The target is a TonB C-terminal domain-containing protein from an Acidobacteriota bacterium.

Target sequence: MDVLSDTMGVDFGGYLSRVLHDVRLNWYSLIPEVARPPIMKKGKVTIEFAITKNGGVSGMTLVGPSGDISLDRAAWGGITASNPFPPLPTQFPGQYIALRFHFYYNPDTNELQ

Starting minibinder sequence: MKELLFTTPYFKKEGKVLKLWAYKEGDKIIIYIYEKGKDEPKEREKYEIPADNFEKFKKLLEKLRKEGKLKNEEVEDLLEIYNR

Structure prediction before any mutation:
């Protein structure tokens, strides 16, 4: 996950951990059969979106398609199913935070995964 | 119909690269552990428990944690999912 906008010195660590957790669990229920055992198809989806001050999702863009529409739709659905997120931290003076999420389906492994 | 509840990243155990998959299918919770094979994945372990038996579920998760097949946070995630 990458933060694409200015956090203005506000610590988003706890907030973004909650966001990641919610998206991941909603995404799991949508993972298509082709990515589940025994096939376990590999794929990577990259999606950019913003969370507005009230927790709404905006500006969703599929910036890195996998080449398999079912994998793309499941990742997208993981974000939309999480909407609305919690409101942004009240101490944050901005109107939104922009994020880039990477969704990995059964990636090639090495010692660091 | 199988509903995927949870999966882990790949993890290493006893020289094998493994991935855990947890499903709900009807009145059962089914947990698979698959090994990453050269050409195709291999099912190495399978556990089936009644979905309405929290004690068996918790006991299975604790067993898997002690065996290095689930991290503490993954056990907590699975307990959260069970209670949804």
């Amino acid at each position: 996950m990458d933060v694409l906008s200015d956090t203005m010195g506000v610590d988003f660590g706890g907030y973004l951990s909650r966001v990641l957790h919610d998206v991941r669990l909603n995404w799991y229920s949508l993972i298509p059969e082709v990515a589940r055992p025994p096939i376990m198809k590999k794929g990577k989806v990259t999606i950019e979106f913003a969370i507005t001050k009230n927790g709404g999702v905006s500006g969703m863009t599929l910036v890195g398609p996998s080449g398999d529409i079912s994998l793309d739709r499941a990742a997208w659905g993981g974000i939309t199913a999480s909407n609305p997120f919690p409101p942004l931290p009240t101490q944050f003076p901005g109107q939104y935070i922009a994020l880039r999420f990477h969704f990995y389906y059964n990636p090639d492994t090495n010692e660091l995964q | 119909m199988k509903e995927l509840l949870f999966t882990t990243p790949y993890f290493k155990k006893e020289g094998k690269v493994l991935k855990l998959w947890a499903y709900k299918e009807g009145d059962k919770i089914i947990i698979y552990i698959y090994e990453k094979g050269k050409d195709e994945p291999k099912e190495r372990e399978k556990y089936e428990i009644p979905a309405d038996n929290f004690e068996k579920f918790k006991k299975l998760l604790e067993k898997l944690r002690k065996e290095g097949k689930l991290k503490n946070e993954e056990v907590e995630d699975l307990l959260e999912i069970y209670n949804r």

All structures and outcomes below come from a structural model, so they are plausible predictions that no experiment has checked.

## Design 1: W21T

Binder W21, on the third strand, lies against the target's R36, P37 and M40. With threonine there, predicted affinity decreases sharply, and the model cannot place the binder reliably. A small polar side chain probably cannot cover this target loop as the broad indole ring does.

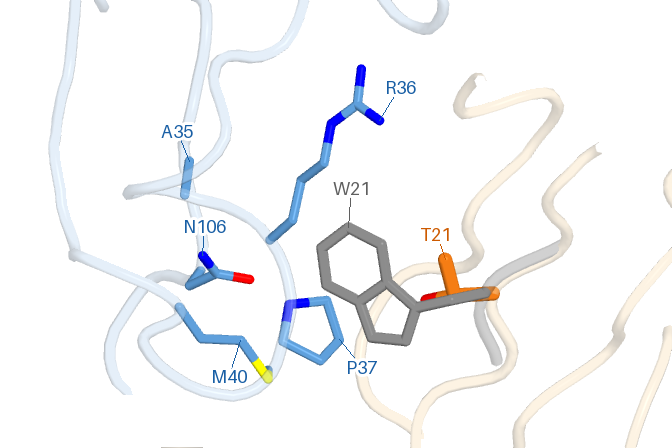
W21T laid onto the earlier pose near target R36, P37 and M40, with the old side chain gray, the new one orange and target residues blue. Throughout, dashed lines are the polar contacts of just the one model drawn; the description keeps to bonds found in a majority of the models.

## Design 2: K2Y

Binder K2, in the N-terminal loop, hydrogen-bonds through its backbone to target R36. The tyrosine version is expected to be a much weaker binder than the starting design, still the running best. No dependable complex emerges. Tyrosine has the same backbone groups, so the original contact does not explain the loss.

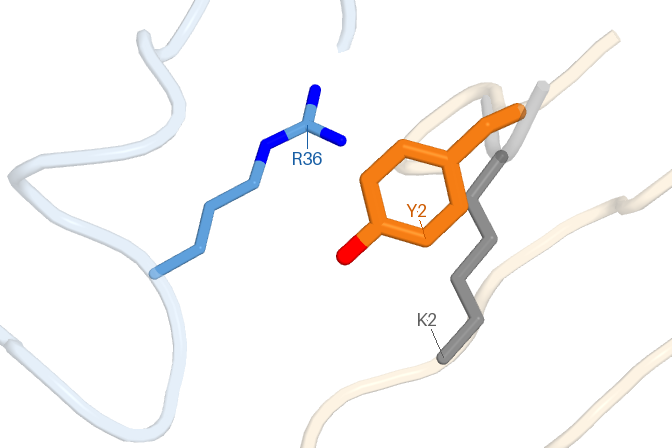
K2Y beside target R36.

## Design 3: K12M and E80R

Binder K12, on the second strand, has no lasting contact with the target, while E80, in the second helix, hydrogen-bonds to target H21. The pair of changes is predicted to be deleterious.

M12 stays clear of the target and R80 only grazes H21. Elsewhere, binder K19 reaches target M40, binder P41 meets target P38, and binder K36 forms a salt bridge with target D108. Losing glutamate's hydrogen-bond acceptor may outweigh these gains, though K12M could also contribute.

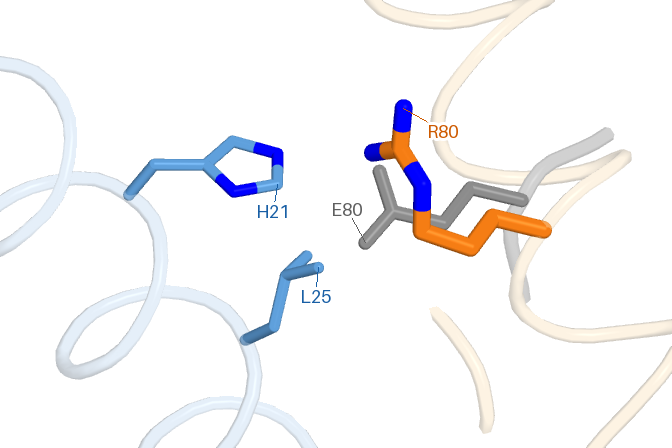
E80R with target H21 and L25.

## Design 4: R84S

The binder's last residue, R84, only brushes target L25 and N26. Shortening it to serine is predicted to diminish binding greatly. S84 makes no persistent contact, although binder K19 gains one with target M40. Arginine's reach may matter, but such light contacts hardly account for so large a drop.

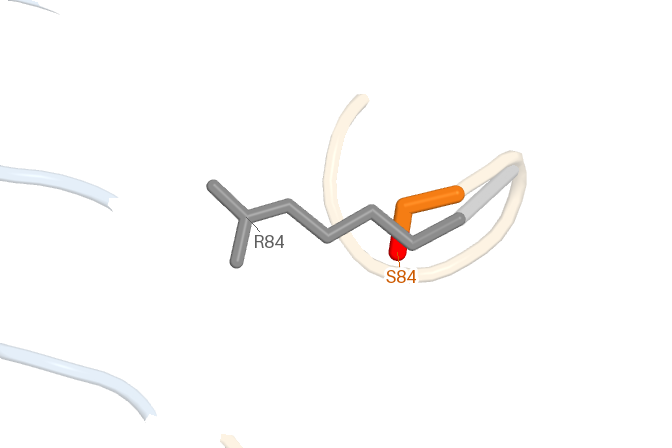
R84S with the old binder laid onto the new pose, and no target residue close enough to draw.

## Design 5: Y10R

Binder Y10, in the loop after the first strand, rests against target M40 and N106. Predicted binding is far weaker with arginine, and the binder's position becomes uncertain. A flexible, charged side chain is probably a poor substitute for an aromatic ring against methionine.

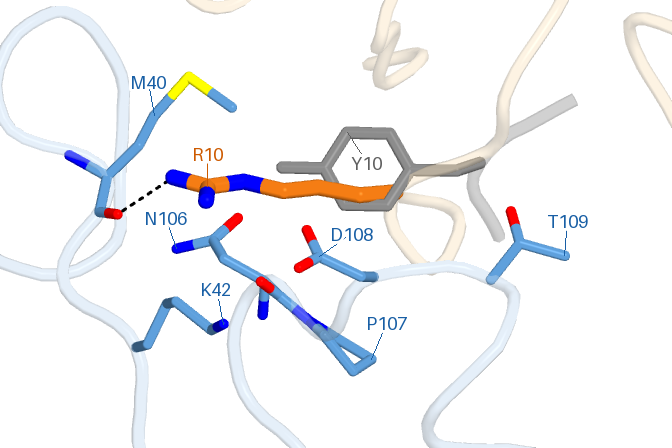
Y10R among target M40, N106, P107 and D108.

## Design 6: K12L

Binder K12, which does not hold on to the target, becomes leucine. Predicted affinity decreases relative to the running best. L12 makes no regular contact either. The salt bridge from binder K36 to target D108 appears, while binder T7 loses its backbone hydrogen bond to target Y28. The effect seems indirect, and its cause is unclear.

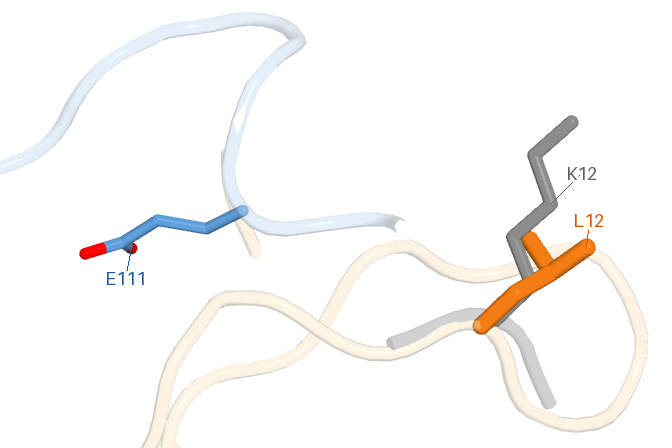
K12L near target E111.

## Design 7: Y10R and K12H

This design replaces binder Y10, the ring against target M40 and N106, along with the noncontacting K12. The combination is predicted to be strongly deleterious, and the model finds no convincing binding arrangement. Y10R alone behaved the same way, so it is probably sufficient to explain the result, and histidine offers no rescue.

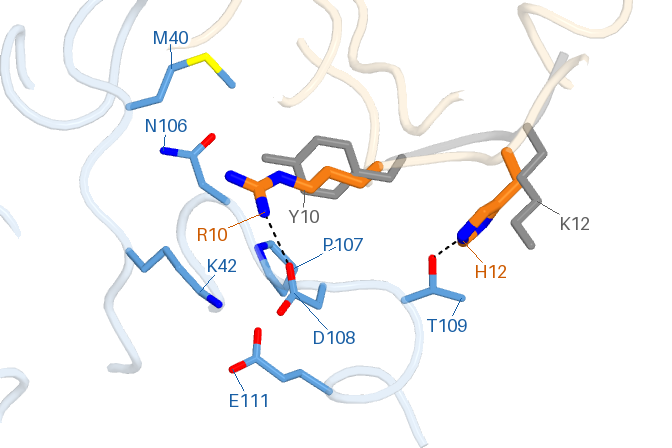
Y10R and K12H with target M40, N106 and E111.

## Design 8: T7K and K12I

Binder T7, on the first strand, leans against target Y28 and forms a backbone hydrogen bond with it, while K12 has no stable partner on the target. With both changed, predicted affinity decreases steeply and the docking is unreliable. Lysine may fit beside Y28 less well than the compact, strand-favoring threonine, but K12I may share the blame.

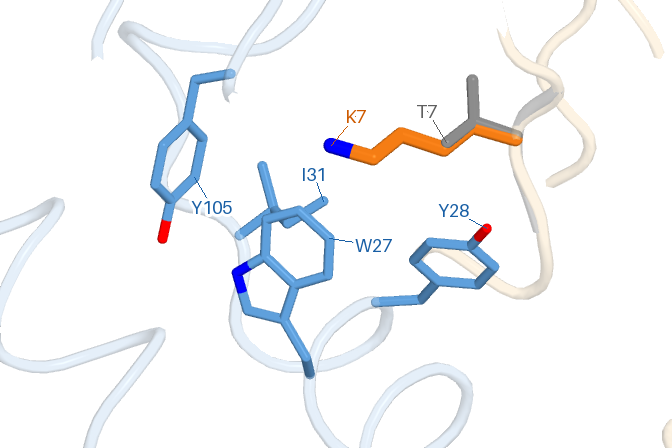
T7K laid onto the earlier pose, with target W27, Y28, I31 and Y105.

## Design 9: W21L and P41M

Binder W21 covers target R36, P37 and M40, and binder P41, in a loop, also touches that methionine. This design is expected to be a far weaker binder than the running best.

L21 keeps only P37, while M41 still meets target M40. Binder K19 gains contact with target M40 and a hydrogen bond to N106, and binder D77 reaches target L25. The shrunken footprint at position 21 suggests that a greasy side chain needs breadth too, although P41M is not tested separately.

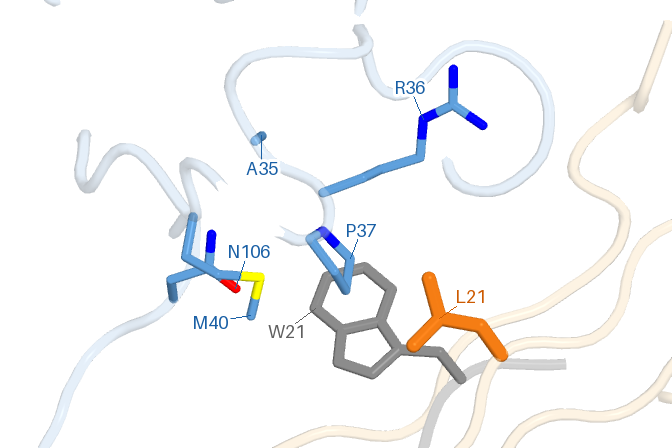
W21L against target R36, P37 and M40.

## Design 10: L5M

Binder L5, on the first strand, makes only glancing contact with target Y28. Methionine is predicted to be beneficial, so L5M is carried forward in the new running best.

M5 is just as peripheral. Binder K19 now meets target M40, binder P41 meets target P38, and binder K36 pairs with target D108, while binder T7 loses its hydrogen bond to target Y28. The binder may settle slightly differently, but design 3 gained the same contacts and lost ground, so they are not a full explanation.

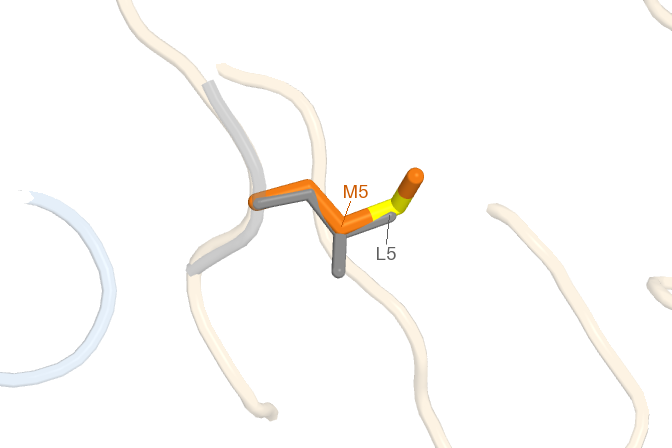
L5M, with no target residue close enough to draw.

## Design 11: L4Q and W21Q

Binder L4, on the first strand, nestles among target Y28, I31 and R36, and binder W21 spans target R36, P37 and M40. Making both glutamine is predicted to diminish binding severely against the new running best. No trustworthy complex is found. Polar amides probably suit these largely nonpolar contacts poorly, though their separate costs are unknown.

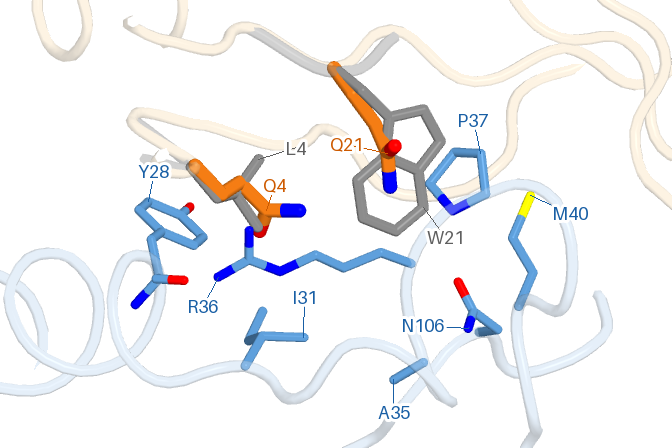
L4Q and W21Q laid onto the earlier pose, with target Y28, I31, R36, P37 and M40.

## Design 12: K36A and E73V

Binder K36, in a loop, makes the salt bridge to target D108, while E73, in the second helix, has no consistent target contact. Predicted binding is much weaker after the two changes.

A36 only skims target M40 and T109, and V73 remains out of contact. Binder Y10 gains a hydrogen bond to the backbone of target P107, but it and binder K19 both leave target M40, and binder P41 leaves target P38. Removing the charge pair may loosen this whole region, though valine could also unsettle the helix.

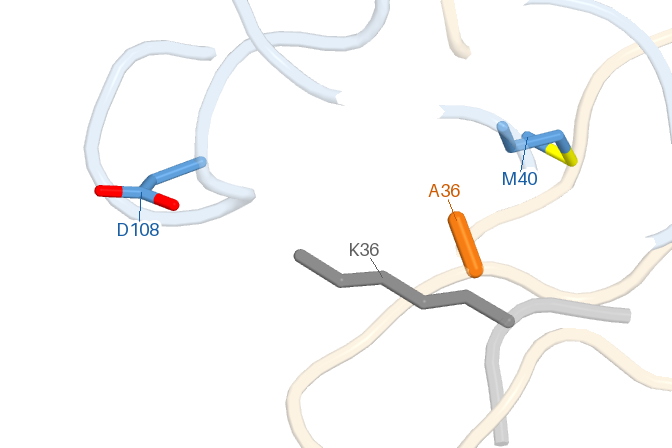
K36A with target M40 and D108.

## Design 13: F6Y and P41S

In the running best, binder F6, on the first strand, contacts target Y28, and binder P41 sits against target P38 and M40. Together these changes are predicted to boost binding, and both join L5M in the running best.

Y6 touches target L25 as well as Y28. S41 stays against target M40 and hydrogen-bonds to the backbone of P38 through both its own backbone and its side chain. Serine offers an amide NH and a hydroxyl that proline lacks, a plausible reason for the gain, though F6Y may contribute too. Meanwhile, binder E80 leaves target L25 and lies near the like-charged D22.

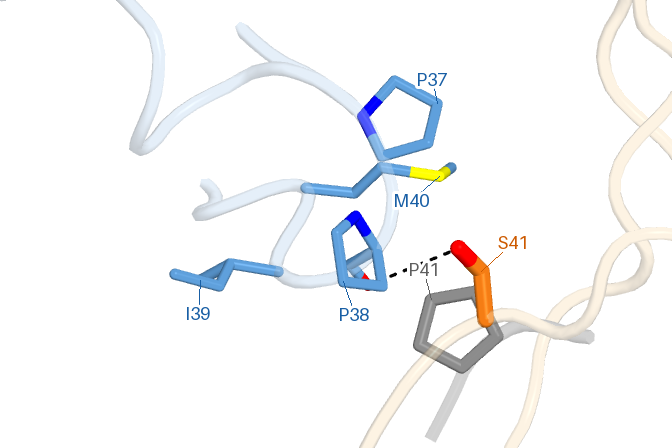
P41S beside target P37, P38, I39 and M40.

## Design 14: S41T and I81N

Binder S41 hydrogen-bonds to target P38 and touches M40, while binder I81, in the second helix, rests on target L25. Predicted affinity decreases substantially from the running best.

T41 keeps M40 but loses the hydrogen bonds, and N81 is only faintly in touch with target H21 and L25. The binder seems to shift: its P9, Y10 and K19 gain contacts with target L112, P107 and N106, respectively, while its L4 leaves target I31 and R36 and its Y6 leaves L25. Threonine's extra methyl may spoil the loop geometry, and asparagine is probably a poor partner for leucine. Either could drive the loss.

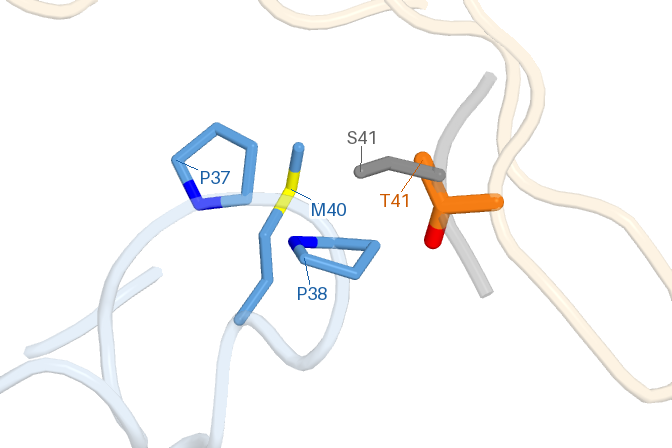
S41T with target P37, P38 and M40.

## Design 15: L4V and E40Y

Binder L4 contacts target Y28, I31 and R36, and binder E40, in a loop, lies against target P38. The result is expected to be a weaker binder than the running best.

V4 no longer reaches I31, and Y40 does not engage the target. Binder W21 picks up target I31, and binder K2 regains its backbone bond to target R36. However, binder Y23 leaves R36, the salt bridge to target D108 disappears, and binder S41 loses its backbone-to-backbone bond with target P38. Valine may be too short, or tyrosine may disturb the loop.

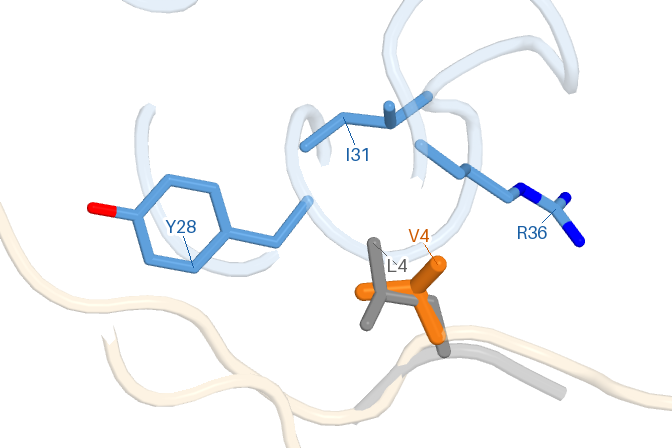
L4V among target Y28, I31 and R36.

## Design 16: W21S and S41Y

Binder W21 lies across target R36, P37 and M40, and binder S41 bonds to target P38 and touches M40. Changing both is predicted to be highly deleterious, leaving the model without a reliable placement. Serine probably leaves the target loop uncovered, as in other replacements of W21, and tyrosine may be too bulky to reproduce the bonds of S41.

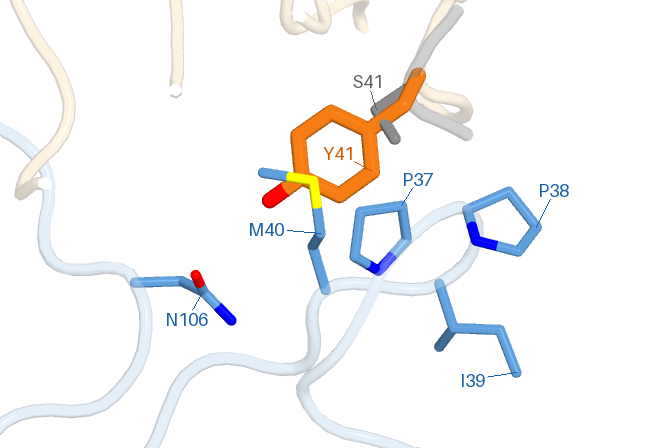
W21S and S41Y laid onto the earlier pose, with target P37, P38 and M40.

## What the predictions favor

The best overall is design 13, carrying L5M, F6Y and P41S. Its interface is modelled with confidence, and its predicted binding is far stronger than that of the starting design.

Final sequence: MKELMYTTPYFKKEGKVLKLWAYKEGDKIIIYIYEKGKDESKEREKYEIPADNFEKFKKLLEKLRKEGKLKNEEVEDLLEIYNR

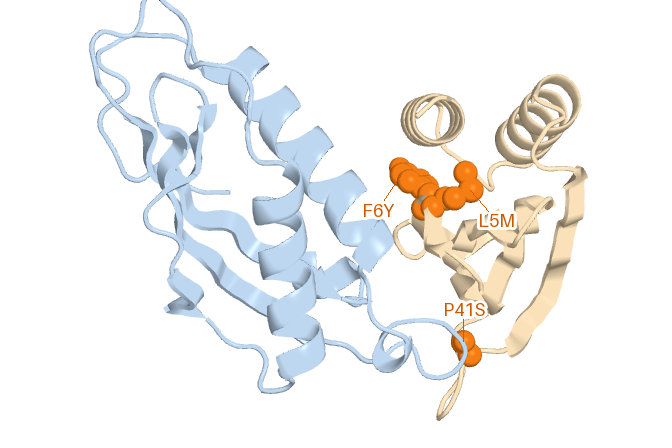
The final complex, with the target pale blue, the binder pale orange and the side chains that differ from the start as orange spheres.

The predictions favor broad aromatic cover for the target loop from R36 to M40. Binder W21 and Y10 have the clearest support, since single changes to either sharply reduce predicted affinity. Binder Y23, Y34 and K19 add to that cover. Nearby, the model favors a small hydrogen-bond donor at binder position 41 for the backbone of target P38, and a positive charge at binder position 36 for target D108, though both inferences rest on paired changes.

Along the target's H21 to I31 stretch, the favored binder has leucine at position 4, an aromatic ring at 6, threonine at 7 and a nonpolar side chain at 81, with E80 hydrogen-bonding to target H21.

The predictions argue against shrinking W21, putting arginine at position 10, or making L4 or I81 polar. They also favor keeping binder K2, K12 and R84 and using methionine at position 5, even though direct contacts explain little of those preferences.